User: The target is a TfoX/Sxy family protein from Rhodobacterales.

Target sequence: MSLSDGDIAFAVDLFADLGALTTRKMFGGMCLYHDGTVFALQSSDGRLYLKTKDPIGLFDSQTDQFHNMPYYAVPEDLLDDPDAACAAARTALMALA

Starting antibody Fv, numbered sequentially along each chain: VH: QVQLQQPGAELVKPGASVKLSCKASGYTFTENYMNWVKQRPGQGLEWIGNIFPRNGRTNYNEKFKRKATLTVDTSSSTAYMQLSSLTSDDSAVYYCVRQDAVNPSYFYWGQGTLVTVSA VL: DIVMTQAAPSVSVTPGESVSISCRSSKSLRLRLGNYRLYWFLQRPGQSPQLLIYRGSNRFSGVPDRFSGSGSGTAFTLRISRVEAEDVGVYYCLQRSKGRATFGAGTKLELK

Modelled complex:
Amino acid sequence: MSLSDGDIAFAVDLFADLGALTTRKMFGGMCLYHDGTVFALQSSDGRLYLKTKDPIGLFDSQTDQFHNMPYYAVPEDLLDDPDAACAAARTALMALA
Amino acid sequence: QVQLQQPGAELVKPGASVKLSCKASGYTFTENYMNWVKQRPGQGLEWIGNIFPRNGRTNYNEKFKRKATLTVDTSSSTAYMQLSSLTSDDSAVYYCVRQDAVNPSYFYWGQGTLVTVSA
Amino acid sequence: DIVMTQAAPSVSVTPGESVSISCRSSKSLRLRLGNYRLYWFLQRPGQSPQLLIYRGSNRFSGVPDRFSGSGSGTAFTLRISRVEAEDVGVYYCLQRSKGRATFGAGTKLELK
């Protein structure tokens, strides 16, 4: 499976208000960066994950982990709310700094 | 602790406007929606709209789009709702409701402001 | 906008028995893993509303397990078992989608 153009457009649009957004397409998936710092990953099936060491603190739930990496699935009810999704991303980015 | 301070009551005349305040503390004001909810005496809850303080973006229930105007002052962590062209139908309790952006299922309710529209 | 309908304006129940409160939506509120974009609130007399259930079936912190939520896309149920006097009040369903929200009209729970 490879990541579709529609999936890529969705992810970019969701996080657009974060600003300074760049992407790196990987074999089958994509990573998203803010000011050169990776904060999210989109897997080959289009699913979005945020980078965090504390998914319970970030999402108030243990969401699915992307393999054994520090990326945890964004709760689905955030995926139609760019302001809330960007707020979660900012919180995650602040904790990484 | 999260706190939302609303004045207890406002008495206003028909045709006037009123600006209701909701002063927030105990959380990151700019990263959480502020919602407003109307409840007439003996009636149900109606969502009026919300504002995201970081960028000022608003969402309005279509019923209230020409009645309510939502603003924020981020320097004082205060949300405002202006109600225009008041009629007796606007007499109600108005709640501000903070929605947690990190966990959108968390809602914190103010105590409400009773607006009475009377000649 | 999504319309939320609570067809029953009130329900009566004998203390200690169970009751169900229904809510329907004009569009599917379905999320993954058996979750929904649906919330239940209780407003006791003289109080602000309080959250009971989020995402269709998840109890908010401190809510007793005798409250349970279920749903099937557009039809939702709050079940209250072993009803107590403190459960008296008005129950509202709420949907939240795309930054917008809609309440149902409410269902008043009364004791017989």
């Amino acid at each position: 499976m490879s990541l579709s153009d529609g999936d890529i457009a969705f992810a970019v649009d969701l996080f657009a208000d974060l600003g300074a957004l760049t992407t790196r397409k990987m074999f089958g998936g994509m990573c998203l960066y803010h000011d050169g710092t990776v904060f999210a990953l989109q897997s080959s099936d289009g699913r979005l994950y945020l980078k965090t060491k504390d998914p319970i603190g970030l999402f108030d739930s243990q969401t699915d982990q992307f393999h054994n990496m520090p990326y945890y699935a964004v709760p689905e009810d955030l995926l139609d709310d760019p302001d809330a999704a960007c707020a979660a991303a900012r919180t995650a980015l602040m904790a990484l700094a | 602790q999260v706190q939302l301070q609303q004045p207890g009551a406002e008495l206003v005349k028909p045709g006037a406007s009123v600006k209701l305040s909701c002063k927030a503390s105990g959380y990151t004001f700019t990263e959480n929606y502020m919602n407003w909810v109307k409840q007439r005496p003996g009636q149900g809850l109606e969502w009026i709209g919300n504002i995201f303080p970081r960028n000022g973006r608003t969402n309005y229930n279509e019923k209230f789009k020409r009645k309510a105007t939502l603003t924020v002052d981020t320097s004082s962590s205060t949300a405002y709702m202006q109600l225009s062209s008041l009629t007796s139908d606007d007499s109600a309790v108005y709640y501000c409701v903070r929605q947690d952006a990190v966990n959108p299922s968390y809602f914190y309710w103010g105590q409400g402001t009773l607006v009475t529209v009377s000649a | 906008d999504i319309v939320m309908t609570q067809a029953a304006p009130s329900v009566s129940v004998t203390p200690g028995e169970s009751v169900s409160i229904s809510c329907r939506s004009s569009k599917s509120l379905r999320l993954r893993l058996g979750n929904y974009r649906l919330y239940w609130f209780l407003q006791r007399p003289g109080q602000s509303p309080q959250l009971l259930i989020y995402r269709g079936s998840n109890r908010f912190s401190g809510v007793p397990d005798r409250f349970s939520g279920s749903g099937s896309g557009t039809a939702f149920t709050l079940r209250i078992s072993r009803v107590e006097a403190e459960d008296v009040g008005v129950y509202y369903c709420l949907q939240r989608s795309k930054g917008r929200a809609t309440f149902g009209a409410g269902t008043k729970l009364e004791l017989k």

Model: All structures and binding outcomes here are computer predictions, not measurements.

User: Does the heavy-chain A101→P variant enhance binding to the target?

Model: No, predicted binding is about the same. In CDR-H3, alanine only grazes target L78, A84 and A87, whereas proline rests against A84. Light-chain R37 gains a hydrogen bond to the target E76 backbone and takes over packing against target D77 from light-chain R55. These shifts bring no net benefit, so the starting sequence remains the working design.

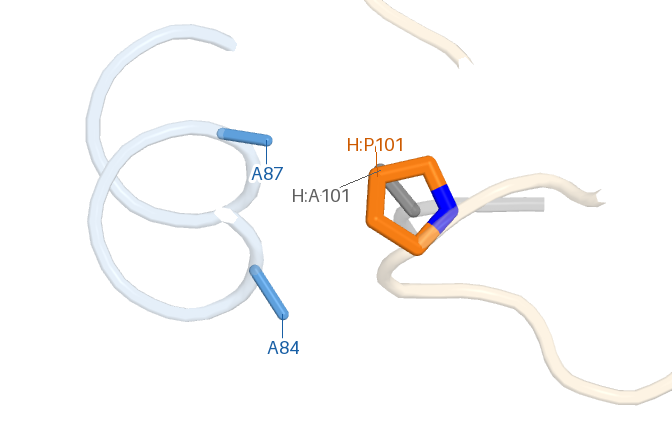
Heavy-chain A101→P, with the old side chain in gray, the new one in orange, and target A84 and A87 in blue. These views use one predicted model apiece and draw its polar contacts as dashes; the discussion ignores those that don't recur across predictions.

User: Is binding preserved, improved, or reduced following light-chain L31→I?

Model: Preserved, according to the prediction. This CDR-L1 leucine lies against target E76 and D77. Isoleucine, which branches closer to the backbone, keeps only E76, and light-chain R55 also stops packing against D77. That packing appears dispensable, but with nothing gained, leucine stays.

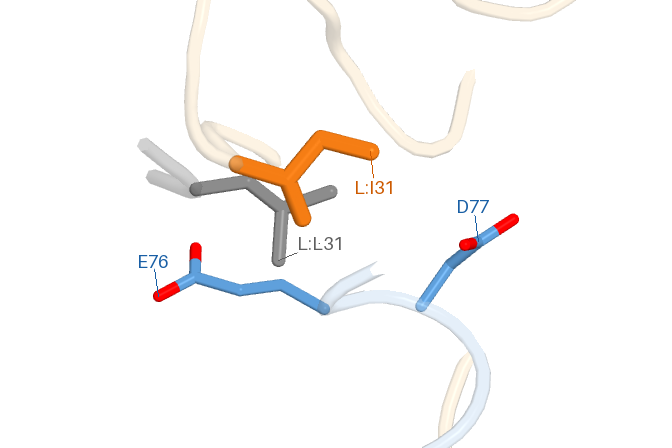
Light-chain L31→I beside target E76 and D77.

User: Does the light-chain R55→Y variant retain less affinity than the working design?

Model: Yes, it is predicted to retain less. The CDR-L2 arginine lies against target P75 and D77 and forms a salt bridge with D77. Tyrosine still touches D77 and hydrogen-bonds to it, but a neutral hydroxyl is probably a poor substitute for a positive charge. Elsewhere, heavy-chain V102 gains contact with target L78, while light-chain R96 loses its salt bridge to target D81, which may add to the cost.

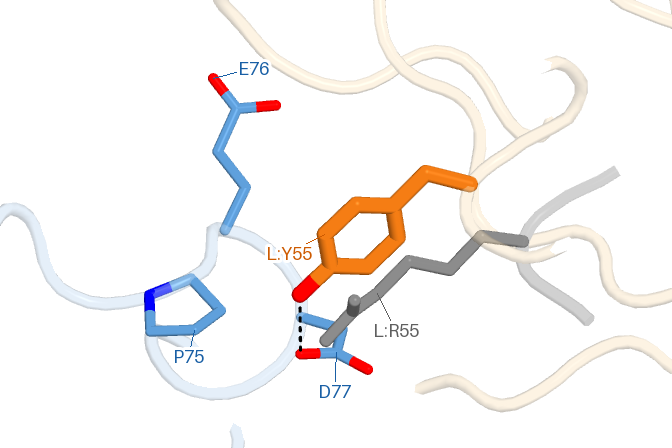
Light-chain R55→Y with target P75, E76 and D77.

User: How does light-chain R55→M affect recognition of the target?

Model: Predicted recognition suffers. Methionine is long and flexible but uncharged, and it holds none of arginine's contacts with target P75 and D77. Light-chain L31 and R32 also lose their packing against target D77 and E76, respectively. Both replacements point to the value of the salt bridge, and the working design keeps R55.

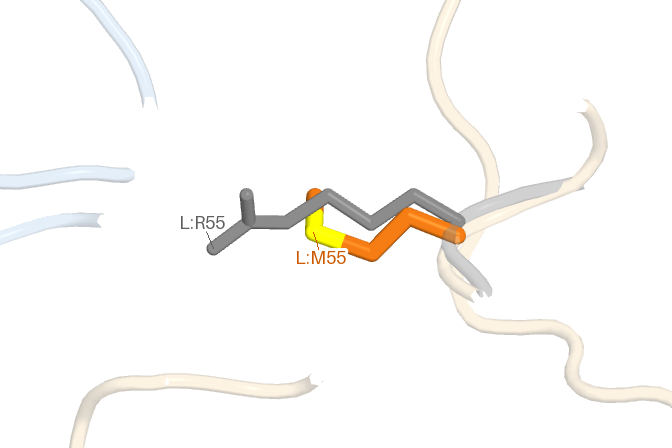
Light-chain R55→M, with the old binder overlaid on the new pose and no target residue near enough to draw.

User: Does heavy-chain A101→G enhance binding?

Model: No, modelled binding is essentially unaltered. Glycine brushes target A84 and A87 as alanine does, but no longer reaches L78, and heavy-chain E31 gains packing against target R90. The alanine methyl group seems to contribute little. The edit is not carried forward.

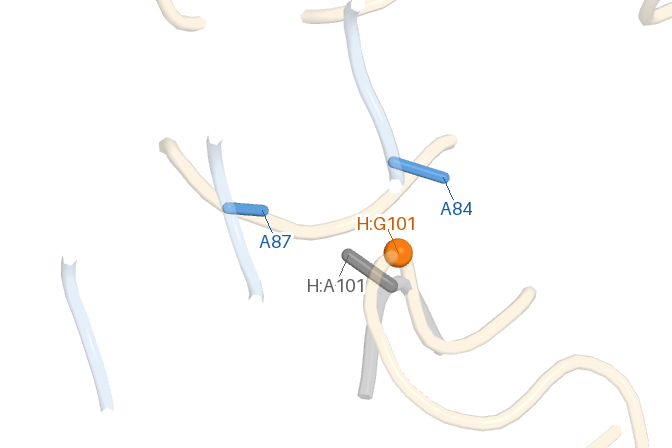
Heavy-chain A101→G near target A84 and A87.

User: Following heavy-chain Y33→T, is binding preserved, improved, or reduced?

Model: It is predicted to be preserved. The CDR-H1 tyrosine sits against target D81 and hydrogen-bonds to it, while the shorter threonine makes no lasting contact. Heavy-chain N103 gains a hydrogen bond to the target F59 backbone. That may compensate, or the tyrosine's contacts may simply be worth little. Y33 stays.

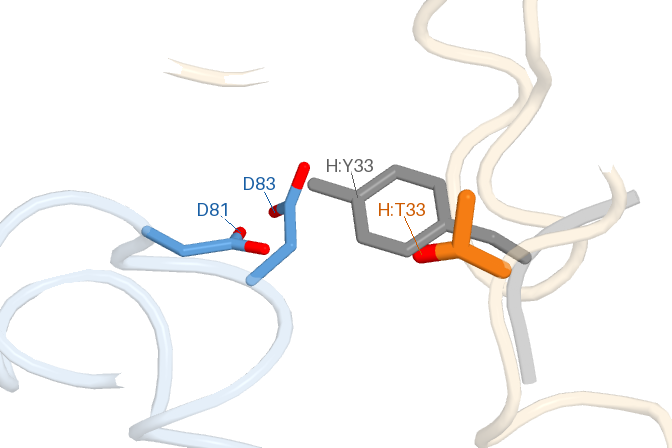
Heavy-chain Y33→T with target D81 and D83.

User: Does the heavy-chain Y106→A variant hold less affinity than the working design?

Model: No, its expected affinity is about the same. The CDR-H3 tyrosine leans on target D60, and alanine gives up that contact with no other shifts. An aromatic ring against this aspartate apparently adds little. The working design is unchanged.

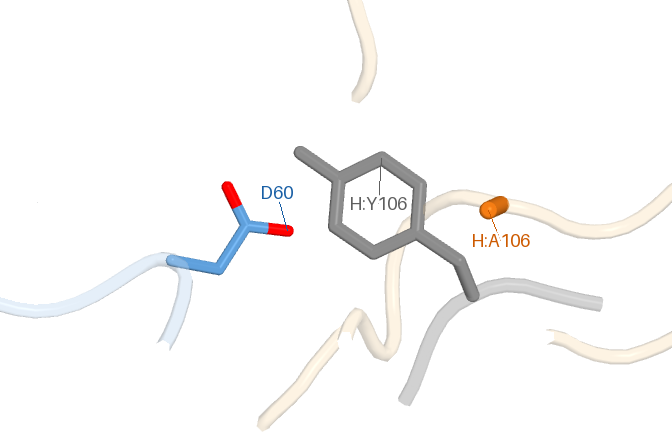
Heavy-chain Y106→A beside target D60.

User: What is the effect of heavy-chain Y33→L on recognition?

Model: Recognition suffers greatly in the prediction. Leucine loses the hydrogen bond and packing with target D81, while light-chain R55 trades packing against target D77 for a hydrogen bond to target S61. Threonine loses the same D81 contacts without penalty, so they do not explain the drop. A purely hydrophobic side chain may sit poorly beside these aspartates, though that is conjecture. The edit is dropped.

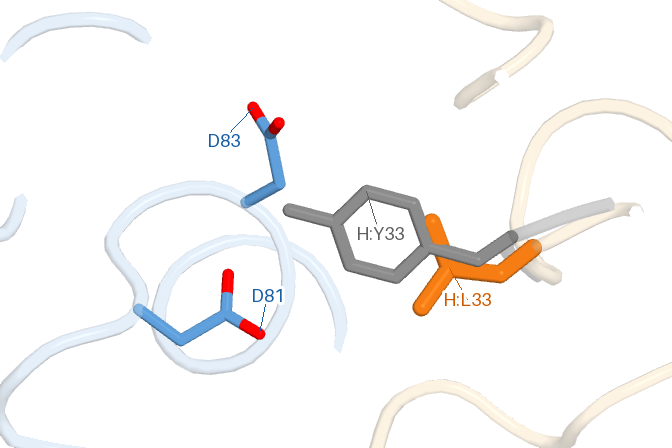
Heavy-chain Y33→L with target D81 and D83.

User: Does the light-chain L31→D variant enhance binding?

Model: No, it reduces predicted binding. Aspartate keeps leucine's contact with target E76 but not D77. Isoleucine does that harmlessly, so the likelier problem is a negative charge beside two acidic residues. Light-chain R96 also loses its salt bridge to target D81, and light-chain R55 its packing against D77. Light-chain R32 no longer sits near the like charge of target R47, but any relief is evidently too small. Leucine is retained.

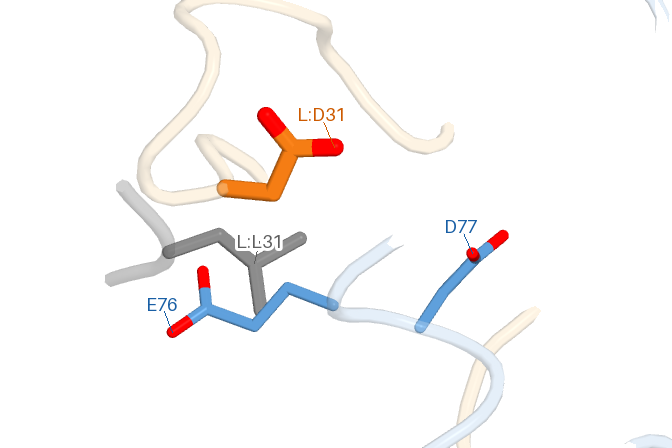
Light-chain L31→D beside target E76 and D77.

User: Is binding preserved, improved, or reduced with heavy-chain Y33→H?

Model: Preserved, as modelled. Histidine lacks tyrosine's hydrogen bond and only skims target D81, D83 and A84. Heavy-chain E31 gains packing against target R90, and heavy-chain N103 hydrogen-bonds to the target F59 backbone, as in the threonine variant. All three tolerated residues have a polar group, suggesting that polarity matters more here than direct contact. Tyrosine remains in place.

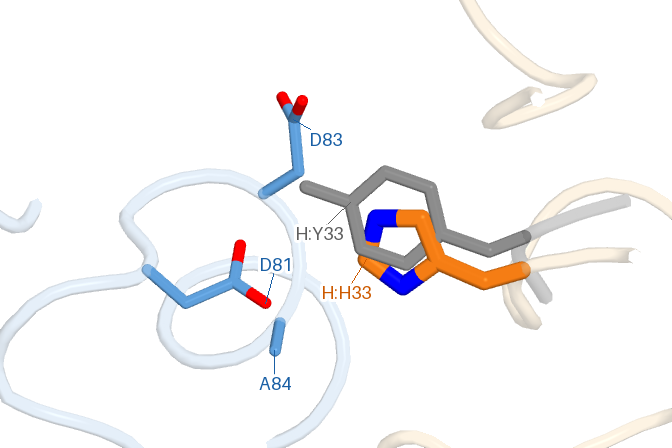
Heavy-chain Y33→H with target D81, D83 and A84.

User: Does light-chain R32→Y leave less affinity than the working design has?

Model: Yes, computed affinity is lower. In CDR-L1, tyrosine keeps both the packing and the backbone hydrogen bond with target E76, and it removes a positive charge close to target R47. The contacts therefore do not account for the loss. Longer-range attraction to the largely acidic site might favor arginine, which stays.

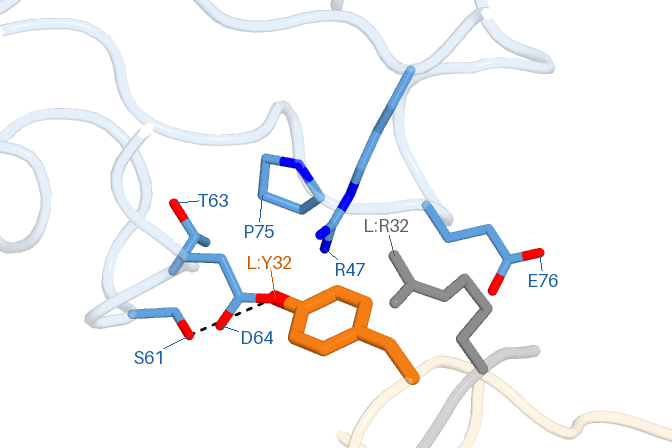
Light-chain R32→Y among target R47, S61, T63, D64, P75 and E76.

User: How well does the binder recognise the target after heavy-chain R57→S?

Model: Predicted recognition is far worse. The CDR-H2 arginine forms salt bridges with target D17 and D83, whereas serine scarcely reaches D83. Light-chain R55 also loses packing against target D77, but that happens in harmless variants too. The missing salt bridges are the likely cause, and the working design keeps R57.

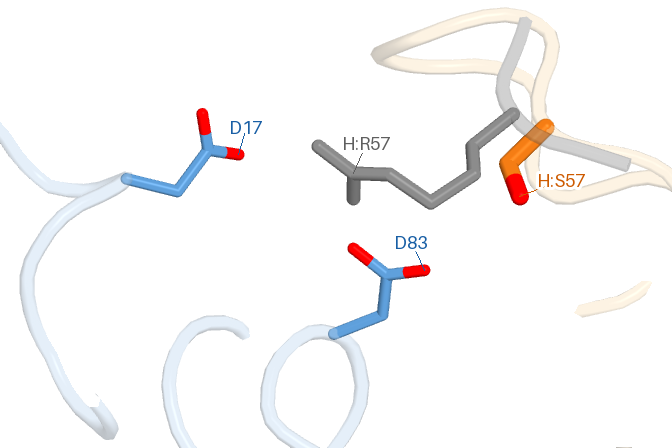
Heavy-chain R57→S with target D17 and D83.

User: Does light-chain R96→P enhance binding to the target?

Model: No, binding is predicted to weaken. The CDR-L3 arginine forms a salt bridge with target D81, and proline has no stable contact. Nearby light-chain K98 loses its backbone hydrogen bond to target D80, so proline may disturb the loop as well as remove a charge. New packing of heavy-chain V102 against target F59 and light-chain R37 against target D77 does not make up the difference. The edit is set aside.

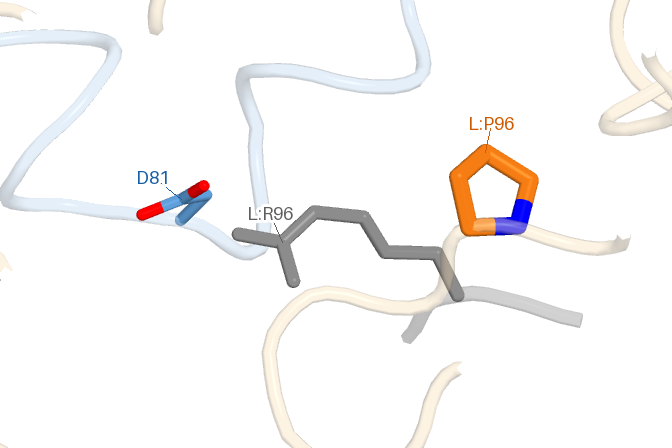
Light-chain R96→P near target D81.

User: Is binding preserved, improved, or reduced following heavy-chain N103→R?

Model: Improved, by prediction. At this CDR-H3 position, both asparagine and arginine lie against target D60. Heavy-chain S105 gains a backbone hydrogen bond to D60, and light-chain R37 replaces light-chain R55 in packing against target D77. The new arginine shows no salt bridge, so the benefit plausibly comes from general charge attraction and the neighboring hydrogen bond. This variant becomes the working design.

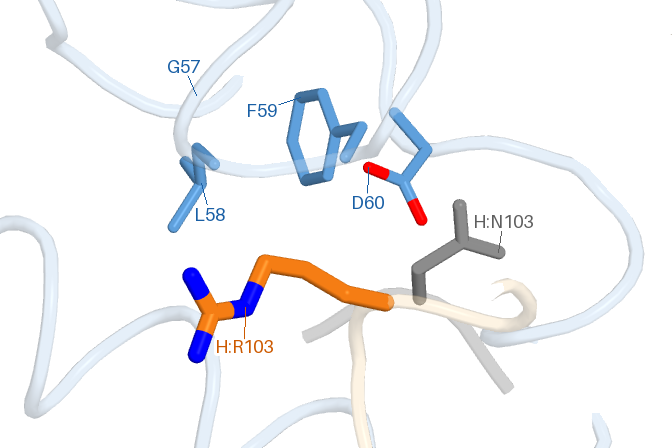
Heavy-chain N103→R with target G57, L58, F59 and D60.

User: Does the heavy-chain P104→K variant retain less affinity than this working design?

Model: No, it is predicted to hold more. In the working design, this CDR-H3 proline rests against target D60. Lysine instead lies along target D77 and forms a salt bridge with target D81, while light-chain R37 gives up its packing against D77. A long, flexible, positive side chain seems well suited to reaching this acidic cluster. The edit joins heavy-chain N103→R in the working design.

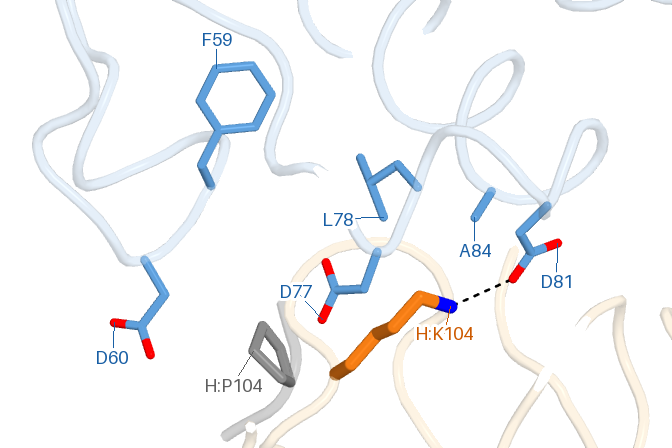
Heavy-chain P104→K among target F59, D60, D77, L78, D81 and A84.

User: What does heavy-chain A101→P do to recognition in this new background?

Model: Predicted recognition looks essentially the same. Alanine now already sits against target A84, and proline simply keeps that contact. As before, constraining the backbone here seems to offer no advantage, so alanine stays.

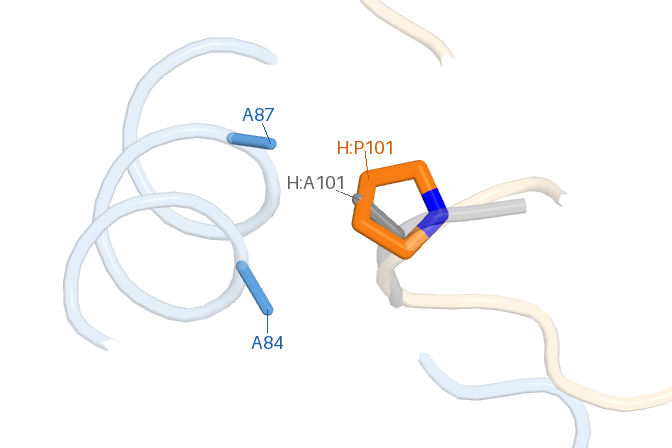
Heavy-chain A101→P near target A84 and A87.

User: Which design is best overall, and what does this target want from a binder?

Model: The best carries heavy-chain N103→R/P104→K. Its predicted binding is far better than the starting design's, and its interface is modelled with confidence.

Final sequence: VH: QVQLQQPGAELVKPGASVKLSCKASGYTFTENYMNWVKQRPGQGLEWIGNIFPRNGRTNYNEKFKRKATLTVDTSSSTAYMQLSSLTSDDSAVYYCVRQDAVRKSYFYWGQGTLVTVSA VL: DIVMTQAAPSVSVTPGESVSISCRSSKSLRLRLGNYRLYWFLQRPGQSPQLLIYRGSNRFSGVPDRFSGSGSGTAFTLRISRVEAEDVGVYYCLQRSKGRATFGAGTKLELK

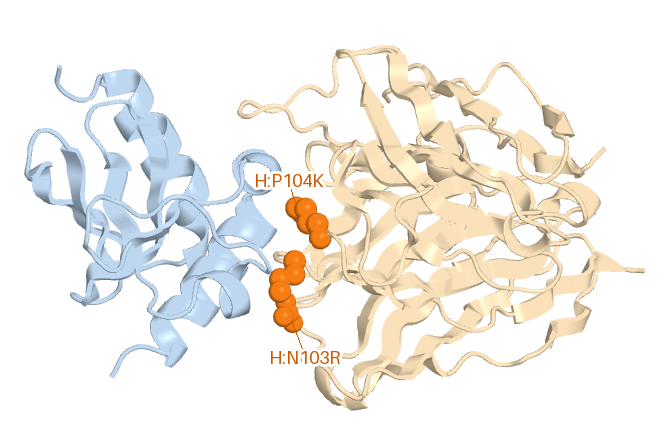
The whole final complex, with the target in pale blue, the binder in pale orange, and heavy-chain R103 and K104 as orange spheres.

The predictions favor long, positively charged side chains facing this acidic surface. The strongest case is heavy-chain R57, which bridges target D17 and D83. Light-chain R55 pairs with target D77, heavy-chain R103 lies against target D60, and heavy-chain K104 pairs with target D81. Arginine is also preferred over the replacements tried at light-chain 32 and 96, although R96 no longer shows its salt bridge in the final complex. Light-chain R37 and K98 engage target D80, heavy-chain E31 pairs with target R90, and heavy-chain V102 covers target F59, A87 and A88, but no variant tests these positions.

There is more freedom at heavy-chain 101, which accepts alanine, glycine or proline, and at heavy-chain 106, which can do without its ring. Heavy-chain 33 tolerates tyrosine, threonine or histidine, and light-chain 31 takes leucine or isoleucine. The predictions argue against leucine at heavy-chain 33, a negative charge at light-chain 31, and neutral replacements for the arginines that face the target's acidic residues.